Target, Pectinesterase inhibitor domain-containing protein: MDEDPDLFSACQGTLDVGLTSAQSIVNYLSSIPREADPRAVVALNDCVEAFGTAAGRIRSSLKQMLLLSSPSSPSFRLEINNVLTWITGAIDDGDTCTEGFKEVVEGPLKTDISNRAEDYKKVTENALALVRTVAEKQAP

Starting minibinder: KLSKKELKKYIESAISILEKEIKRAKDDDDDDDDDDDDDDDDDELIPLEAALINLKVALARVLD

Predicted complex (target, then binder):
């Protein structure tokens, strides 16, 4: 419904990638045997929870973006602000995982998680910027 | 305000990351022993490939 379909397609696509990345991280971390390293076990479980929560926030954001009211509606501002809040929370969830891994010994696991979390953060921050642009372009 | 140049960069970055995720999904799911007649084994790839097409279309329109 909005006036810039390229911008909305970019928002949807970028959010989809963010959701994909969060789900991929959950699946990856859930597949790792929890044996032998008690410090990594806590960090792994915390990251699964963080990215699971993040996925939920992104899913809510996608759903709301598909159902945005007309920009002239009073509801539009509330709806877009909800999406901005959810995406910000999803970024913070990813940072929570990275923070929890600071004390894990360096190794292939920590490297893989860091690389995946970096990709997730880049795309999710891009989604935030794109949605912020939608909010600015649609200001009455 | 987001310029066309900036929008292009965001879309290209999303495409790059999505291509990584598609590759990761193929590598992770190739140990499903039900082979390719299980409807659920394509569940995560079909939406990802659709998203990739949408992003590539958006990129092509921005480049015009």
């Amino acid at each position: 419904m909005d006036e810039d379909p390229d911008l909305f397609s970019a928002c949807q696509g970028t959010l989809d990638v963010g959701l994909t990345s969060a789900q991929s991280i959950v699946n990856y971390l859930s597949s790792i045997p929890r044996e032998a390293d008690p410090r990594a076990v806590v960090a792994l479980n915390d990251c699964v929870e963080a990215f699971g929560t993040a996925a939920g926030r992104i899913r809510s954001s996608l759903k709301q973006m598909l159902l945005l009211s007309s920009p002239s509606s009073p509801s539009f501002r509330l709806e877009i602000n909800n999406v901005l809040t959810w995406i910000t929370g999803a970024i913070d969830d990813g940072d929570t995982c990275t923070e929890g891994f600071k004390e894990v010994v360096e190794g292939p696991l920590k490297t893989d998680i860091s690389n995946r979390a970096e990709d997730y953060k880049k795309v999710t921050e891009n989604a935030l910027a794109l949605v912020r642009t939608v909010a600015e372009k649609q200001a009455p | 305000k987001l310029s066309k140049k900036e929008l292009k960069k965001y879309i290209e970055s999303a495409i790059s990351i999505l291509e990584k995720e598609i590759k990761r999904a193929k590598d992770d799911d190739d140990d499903d022993d039900d082979d390719d007649d299980d409807d659920d084994d394509d569940d995560e790839l079909i939406p990802l490939e659709a998203a990739l097409i949408n992003l590539k279309v958006a990129l092509a329109r921005v480049l015009d």

All structures and outcomes here are computed predictions, not measurements.

## Candidate 1: R61->K

Binder R61, in helix 2, rests against target D6 and forms a salt bridge with it. Set against the starting design, the first incumbent, R61->K shows inferior predicted binding and is dropped. The lysine only grazes D6, which suggests that positive charge is not enough without arginine's reach and broad guanidinium group.

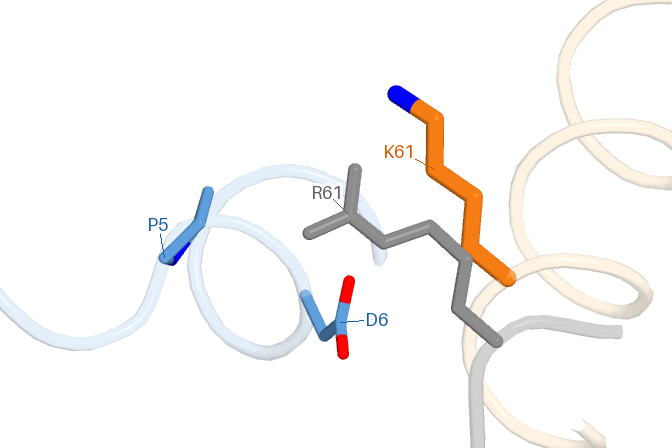
R61->K beside target P5 and D6, with the old side chain gray, the new one orange and target residues blue. Only one of the repeated predictions is pictured each time, with dashes for its possible hydrogen bonds; the text counts only contacts that most of the models share.

## Candidate 2: K20->H/E21->H

In helix 1, binder K20 pairs with target D119, while E21 lies against target T20 and S21 and hydrogen-bonds to S21 and S24. The predicted effect of K20->H/E21->H is to weaken binding greatly. The binder cannot be placed reliably, so its new contacts are unknown. Mostly neutral histidines may be poor substitutes for flexible, charged side chains here.

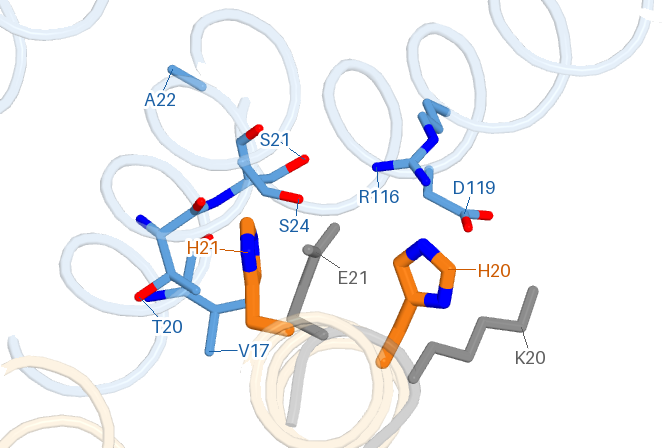
K20->H/E21->H overlaid on the incumbent's pose, near target T20, S21, S24 and D119.

## Candidate 3: A14->V/L48->T

Binder A14 brushes target T14, V17 and V123, and L48 in helix 2 leans on target T20. With A14->V/L48->T, modelled engagement likely fades sharply. No dependable pose emerges. Valine may crowd a space suited to alanine, or threonine may give up leucine's nonpolar contact.

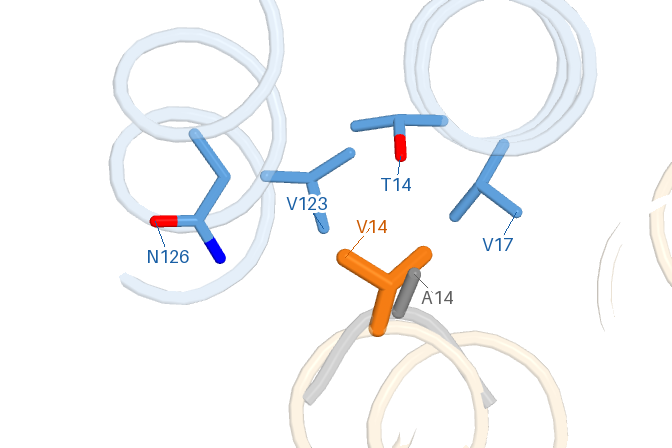
A14->V among target T14, V17, V123 and N126.

## Candidate 4: E21->A/K23->D/R24->K

Binder E21 hydrogen-bonds to target S21 and S24, K23 has no lasting contact, and R24 bridges to target D119 while lying against the like-charged R116. Variant E21->A/K23->D/R24->K behaves in prediction as a severely compromised binder. Its placement is uncertain. Disturbed polar contacts could be responsible, as could a new acid on the helix that passes D119.

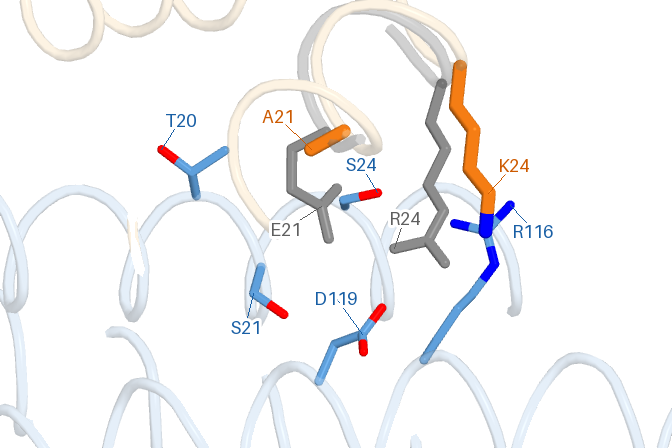
E21->A and R24->K overlaid on the incumbent's pose, near target S21, S24, R116 and D119.

## Candidate 5: A51->I

Binder A51, in helix 2, scarcely reaches target D16. Applied to the incumbent, A51->I favors predicted binding and is carried forward. Isoleucine now sits against D16. As the only mutation it earns the credit, probably because its larger side chain fills space that alanine leaves open.

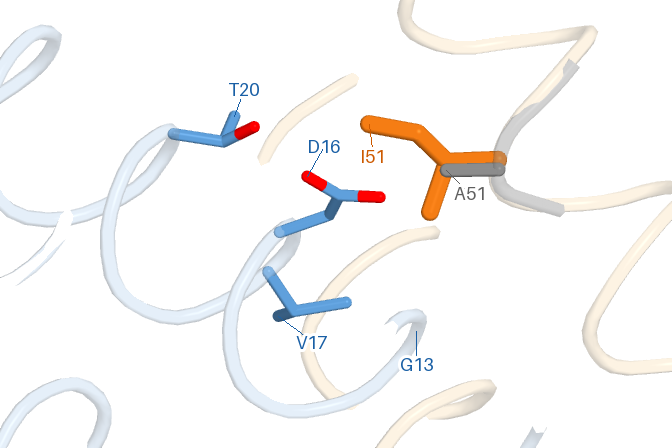
A51->I facing target G13, D16, V17 and T20.

## Candidate 6: Y10->H/K20->N/E21->Q

Binder Y10 covers target N126, A129 and L130, K20 bridges to target D119, and E21 bonds to target S21 and S24. The modelled complex bearing Y10->H/K20->N/E21->Q is likely looser than the incumbent's, and the mutations are discarded.

H10 hydrogen-bonds to N126 and touches L130 but loses A129, and N20 hydrogen-bonds to D119. Q21 stays against target T20 and S21, bonding to T20 and the backbone of target V17. Binder A14 gains target T14, while binder I17 trades target V17 for K122. The new hydrogen bonds may not repay the lost salt bridge and aromatic surface.

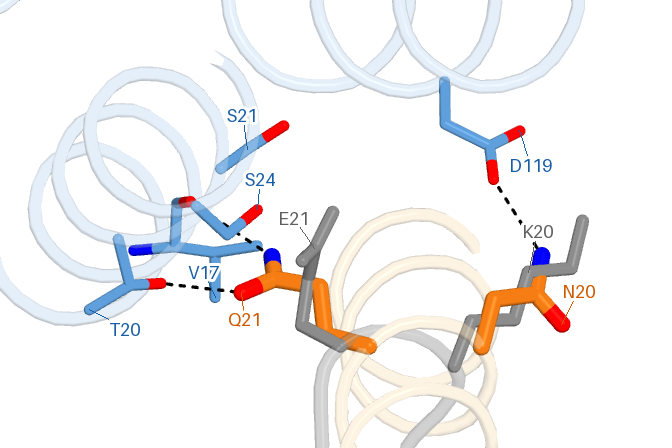
K20->N and E21->Q near target V17, T20, S21, S24 and D119.

## Candidate 7: I17->V/L55->E

Binder I17 nestles among target V17, D119 and V123, and L55 lies over target G13. Compared with the incumbent, I17->V/L55->E has far inferior predicted binding. The valine keeps the same partners, and E55 stays on G13 while hydrogen-bonding to the side chain and backbone of target T14. The contacts alone do not explain the loss. Burying a carboxylate may cost more than these bonds return, or valine may fit less snugly.

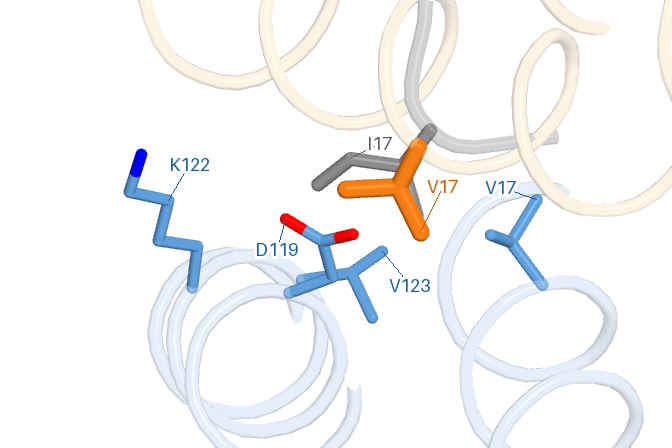
Binder I17->V among target V17, D119, K122 and V123.

## Candidate 8: R24->E/L48->M/V62->I

Binder R24 meets target R116 and D119, L48 meets target T20, and V62 meets target D6. What R24->E/L48->M/V62->I does to predicted binding is weaken it drastically. No trustworthy pose results. Glutamate might seem to suit R116, but it could also repel D119, and neither hydrophobic swap can be cleared of blame.

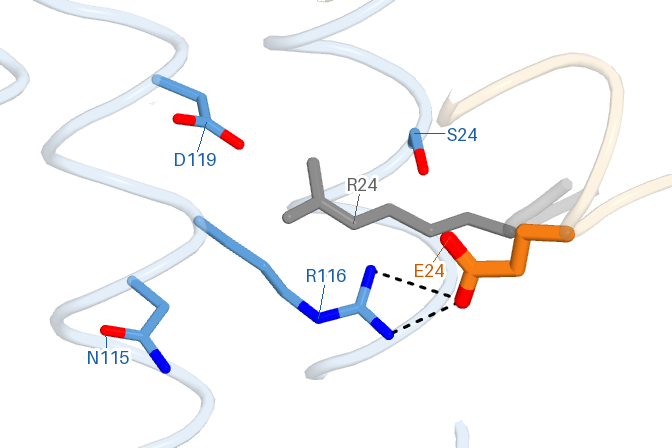
R24->E near target S24, N115, R116 and D119.

## Candidate 9: K1->Q/I17->A/E21->V

Binder K1 skims target E136, I17 contacts target V17, D119 and V123, and E21 bonds to target S21 and S24. The K1->Q/I17->A/E21->V variant's computed engagement likely falls away steeply. Its position is unresolved. Alanine plausibly leaves a hollow at the center of the interface, and valine's side chain cannot hydrogen-bond.

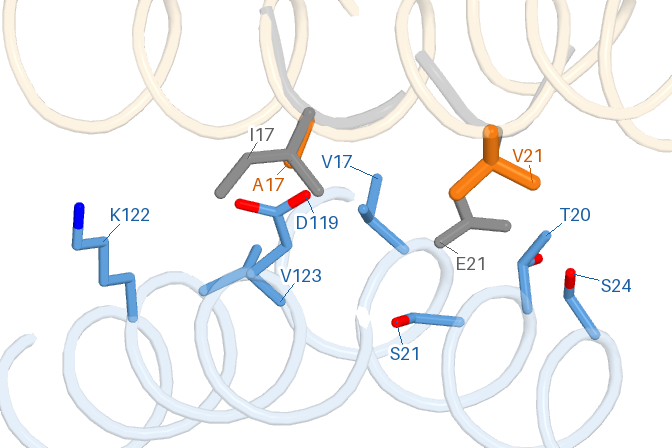
I17->A and E21->V near target V17, S21, S24, D119 and V123.

## Candidate 10: L7->V/E21->T

In the incumbent, binder L7 lightly contacts target D6, L7, A10 and L130, and E21 engages target T20, S21 and S24. Variant L7->V/E21->T is predicted to bind about as well as the incumbent, which stays.

V7 settles against L130, and T21 keeps only the T20 contact. Binder L2 shifts from target T133 to A129 and L130, and binder A14 gains target T14. Either the E21 hydrogen bonds matter little or the new packing offsets their loss.

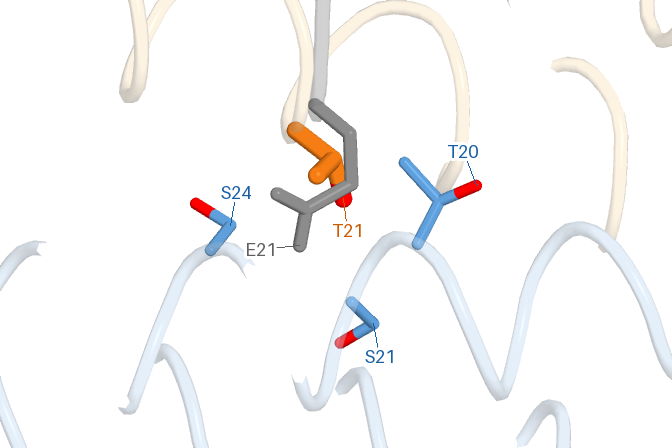
E21->T beside target T20, S21 and S24.

## Candidate 11: L2->E/I11->M

Binder L2, in the N-terminal loop, rests on target T133, and I11 rests on target A10. Introduced into the incumbent, L2->E/I11->M disfavors predicted binding. E2 finds no stable partner, although M11 retains A10 and binder L7 closes onto target L7. Losing the loop's hydrophobic contact is a plausible cause, but methionine may also contribute.

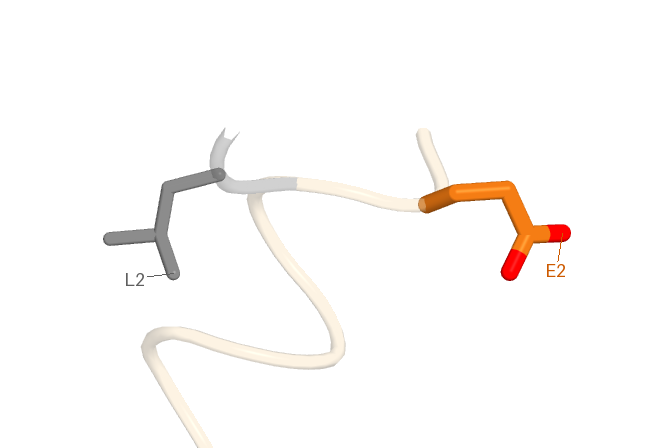
L2->E with the incumbent overlaid on the new pose and no target residue near enough to draw.

## Candidate 12: I17->T/E21->K

Binder I17 sits against target V17, D119 and V123, and E21 against target T20 and S21. With I17->T/E21->K, the predicted complex is likely much looser than the incumbent's. There is no reliable geometry to inspect. Threonine may be too small and polar for the target's valines, and the charge reversal may add to the cost.

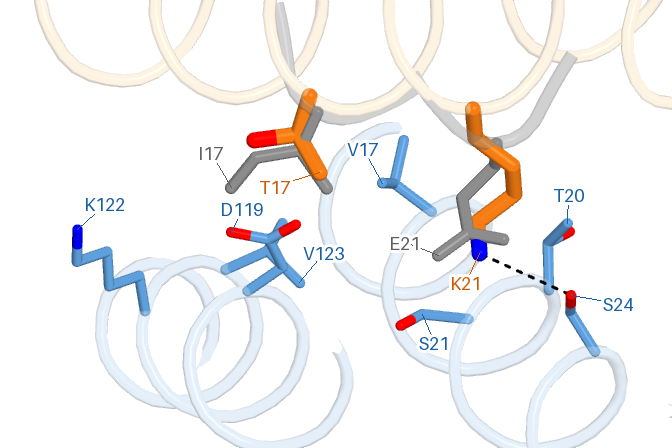
I17->T/E21->K near target V17, T20, S21, D119 and V123.

## Candidate 13: R24->E/L48->N

Binder R24 bridges to target D119 beside R116, and L48 covers target T20. Set against the incumbent, R24->E/L48->N is far inferior in computed binding. The model settles on no clear pose. Repulsion from D119 and lost nonpolar contact are both possible causes. As in candidate 8, the two positions change together, so their effects cannot be separated.

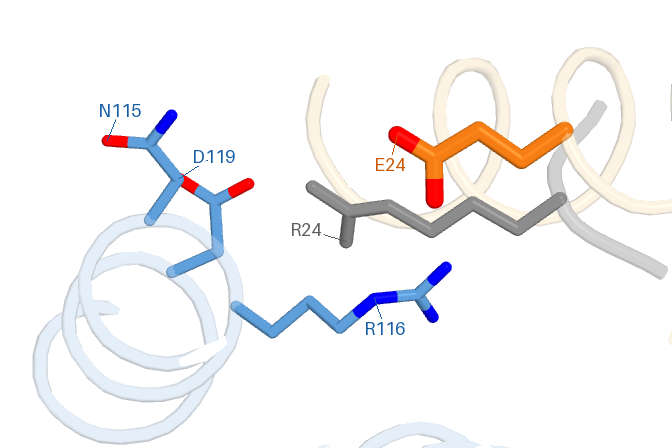
R24->E beside target N115, R116 and D119.

## Candidate 14: K1->N/K20->Y

Binder K1 just reaches target E136, and K20 forms its salt bridge with target D119. The expected effect of K1->N/K20->Y is to weaken binding severely. The bound arrangement is uncertain. Loss of the K20 charge pair seems the likelier cause, consistent with candidates 2 and 6, though none of these changes K20 alone.

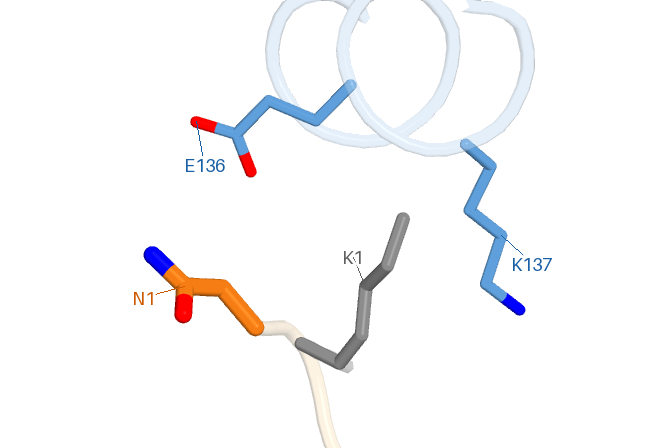
K1->N near target E136 and K137.

## Candidate 15: K1->H/S13->T

Binder K1 grazes target E136, and S13 in helix 1 grazes target N126. With K1->H/S13->T, modelled engagement likely intensifies, and both mutations join A51->I in the incumbent.

H1 remains in faint contact with E136, and T13 brushes target K122 as well as N126. Binder E21 loses its packing against target S21, and R24 loses its salt bridge to target D119. These contacts do not account for the gain, but they suggest that the R24 bridge is dispensable.

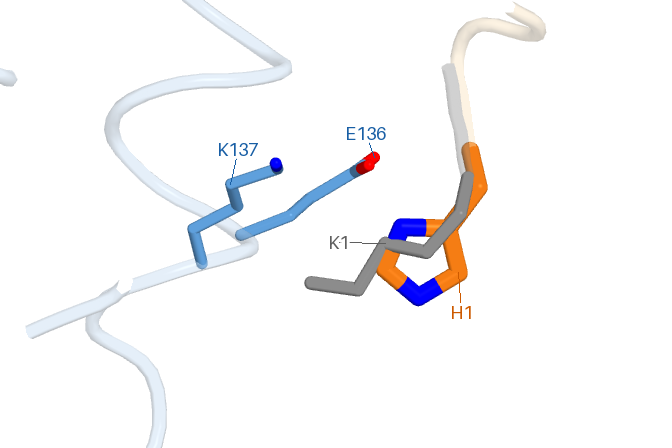
K1->H near target E136 and K137.

## Candidate 16: K8->A/I11->L/A58->T

Binder K8 has no persistent contact, I11 rests on target A10, and A58 in helix 2 hardly reaches target D6 and S9. Applied to the incumbent, K8->A/I11->L/A58->T favors predicted binding, and all three mutations are kept.

A8 remains without a steady partner, L11 retains A10, and T58 now presses against D6 and S9. Threonine may fill a gap much as binder I51 appears to, while alanine and leucine may stabilize helix 1. No variant separates these effects.

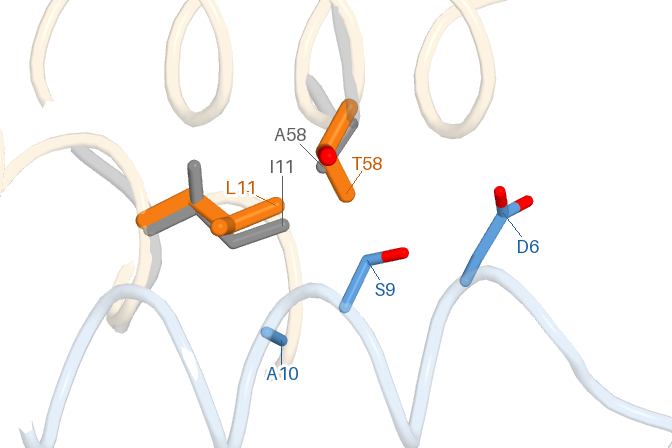
I11->L and A58->T facing target D6, S9 and A10.

## What the predictions favor

The best design is candidate 16, which carries K1->H/K8->A/I11->L/S13->T/A51->I/A58->T. Its interface is confidently modelled, and its predicted binding is far better than the starting design's.

Final sequence: HLSKKELAKYLETAISILEKEIKRAKDDDDDDDDDDDDDDDDDELIPLEAILINLKVTLARVLD

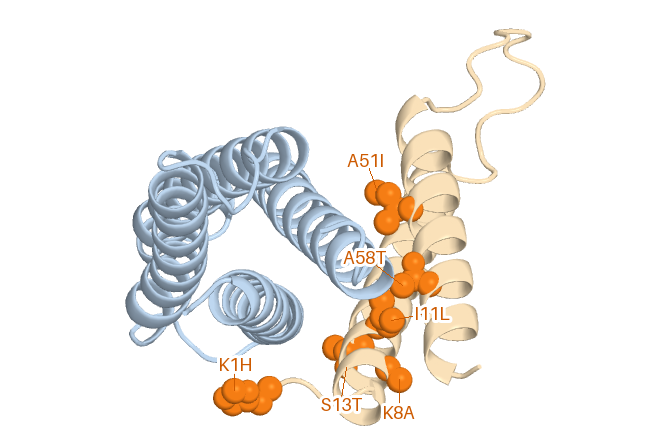
The final complex, with the target pale blue, the binder pale orange and side chains that differ from the start as orange spheres.

The predictions favor a largely nonpolar binder face. In the loop and helix 1, L2 and aromatic Y10 cover the target patch around L130, L11 meets target A10, and small A14 joins I17 and L18 around target V17. In helix 2, L48 and L55 cover target T20 and G13. Larger, uncharged side chains appear welcome where helix 2 falls short, most clearly I51 against target D16 and possibly T58 against target D6 and S9.

At the edges, the favored binder keeps arginine at 61, beside V62, for target D6, and lysine at 20 for target D119. Binder E21 and R24 remain in contact, though the hydrogen bonds of E21 and the salt bridge of R24 look negotiable.

The clearest binder mutation to avoid is R61->K. On the weaker evidence of combined mutations, the predictions also discourage replacing Y10 or K20, enlarging A14, shrinking I17, reversing the charge at 21 or 24, and putting polar or charged side chains at 2, 48 or 55.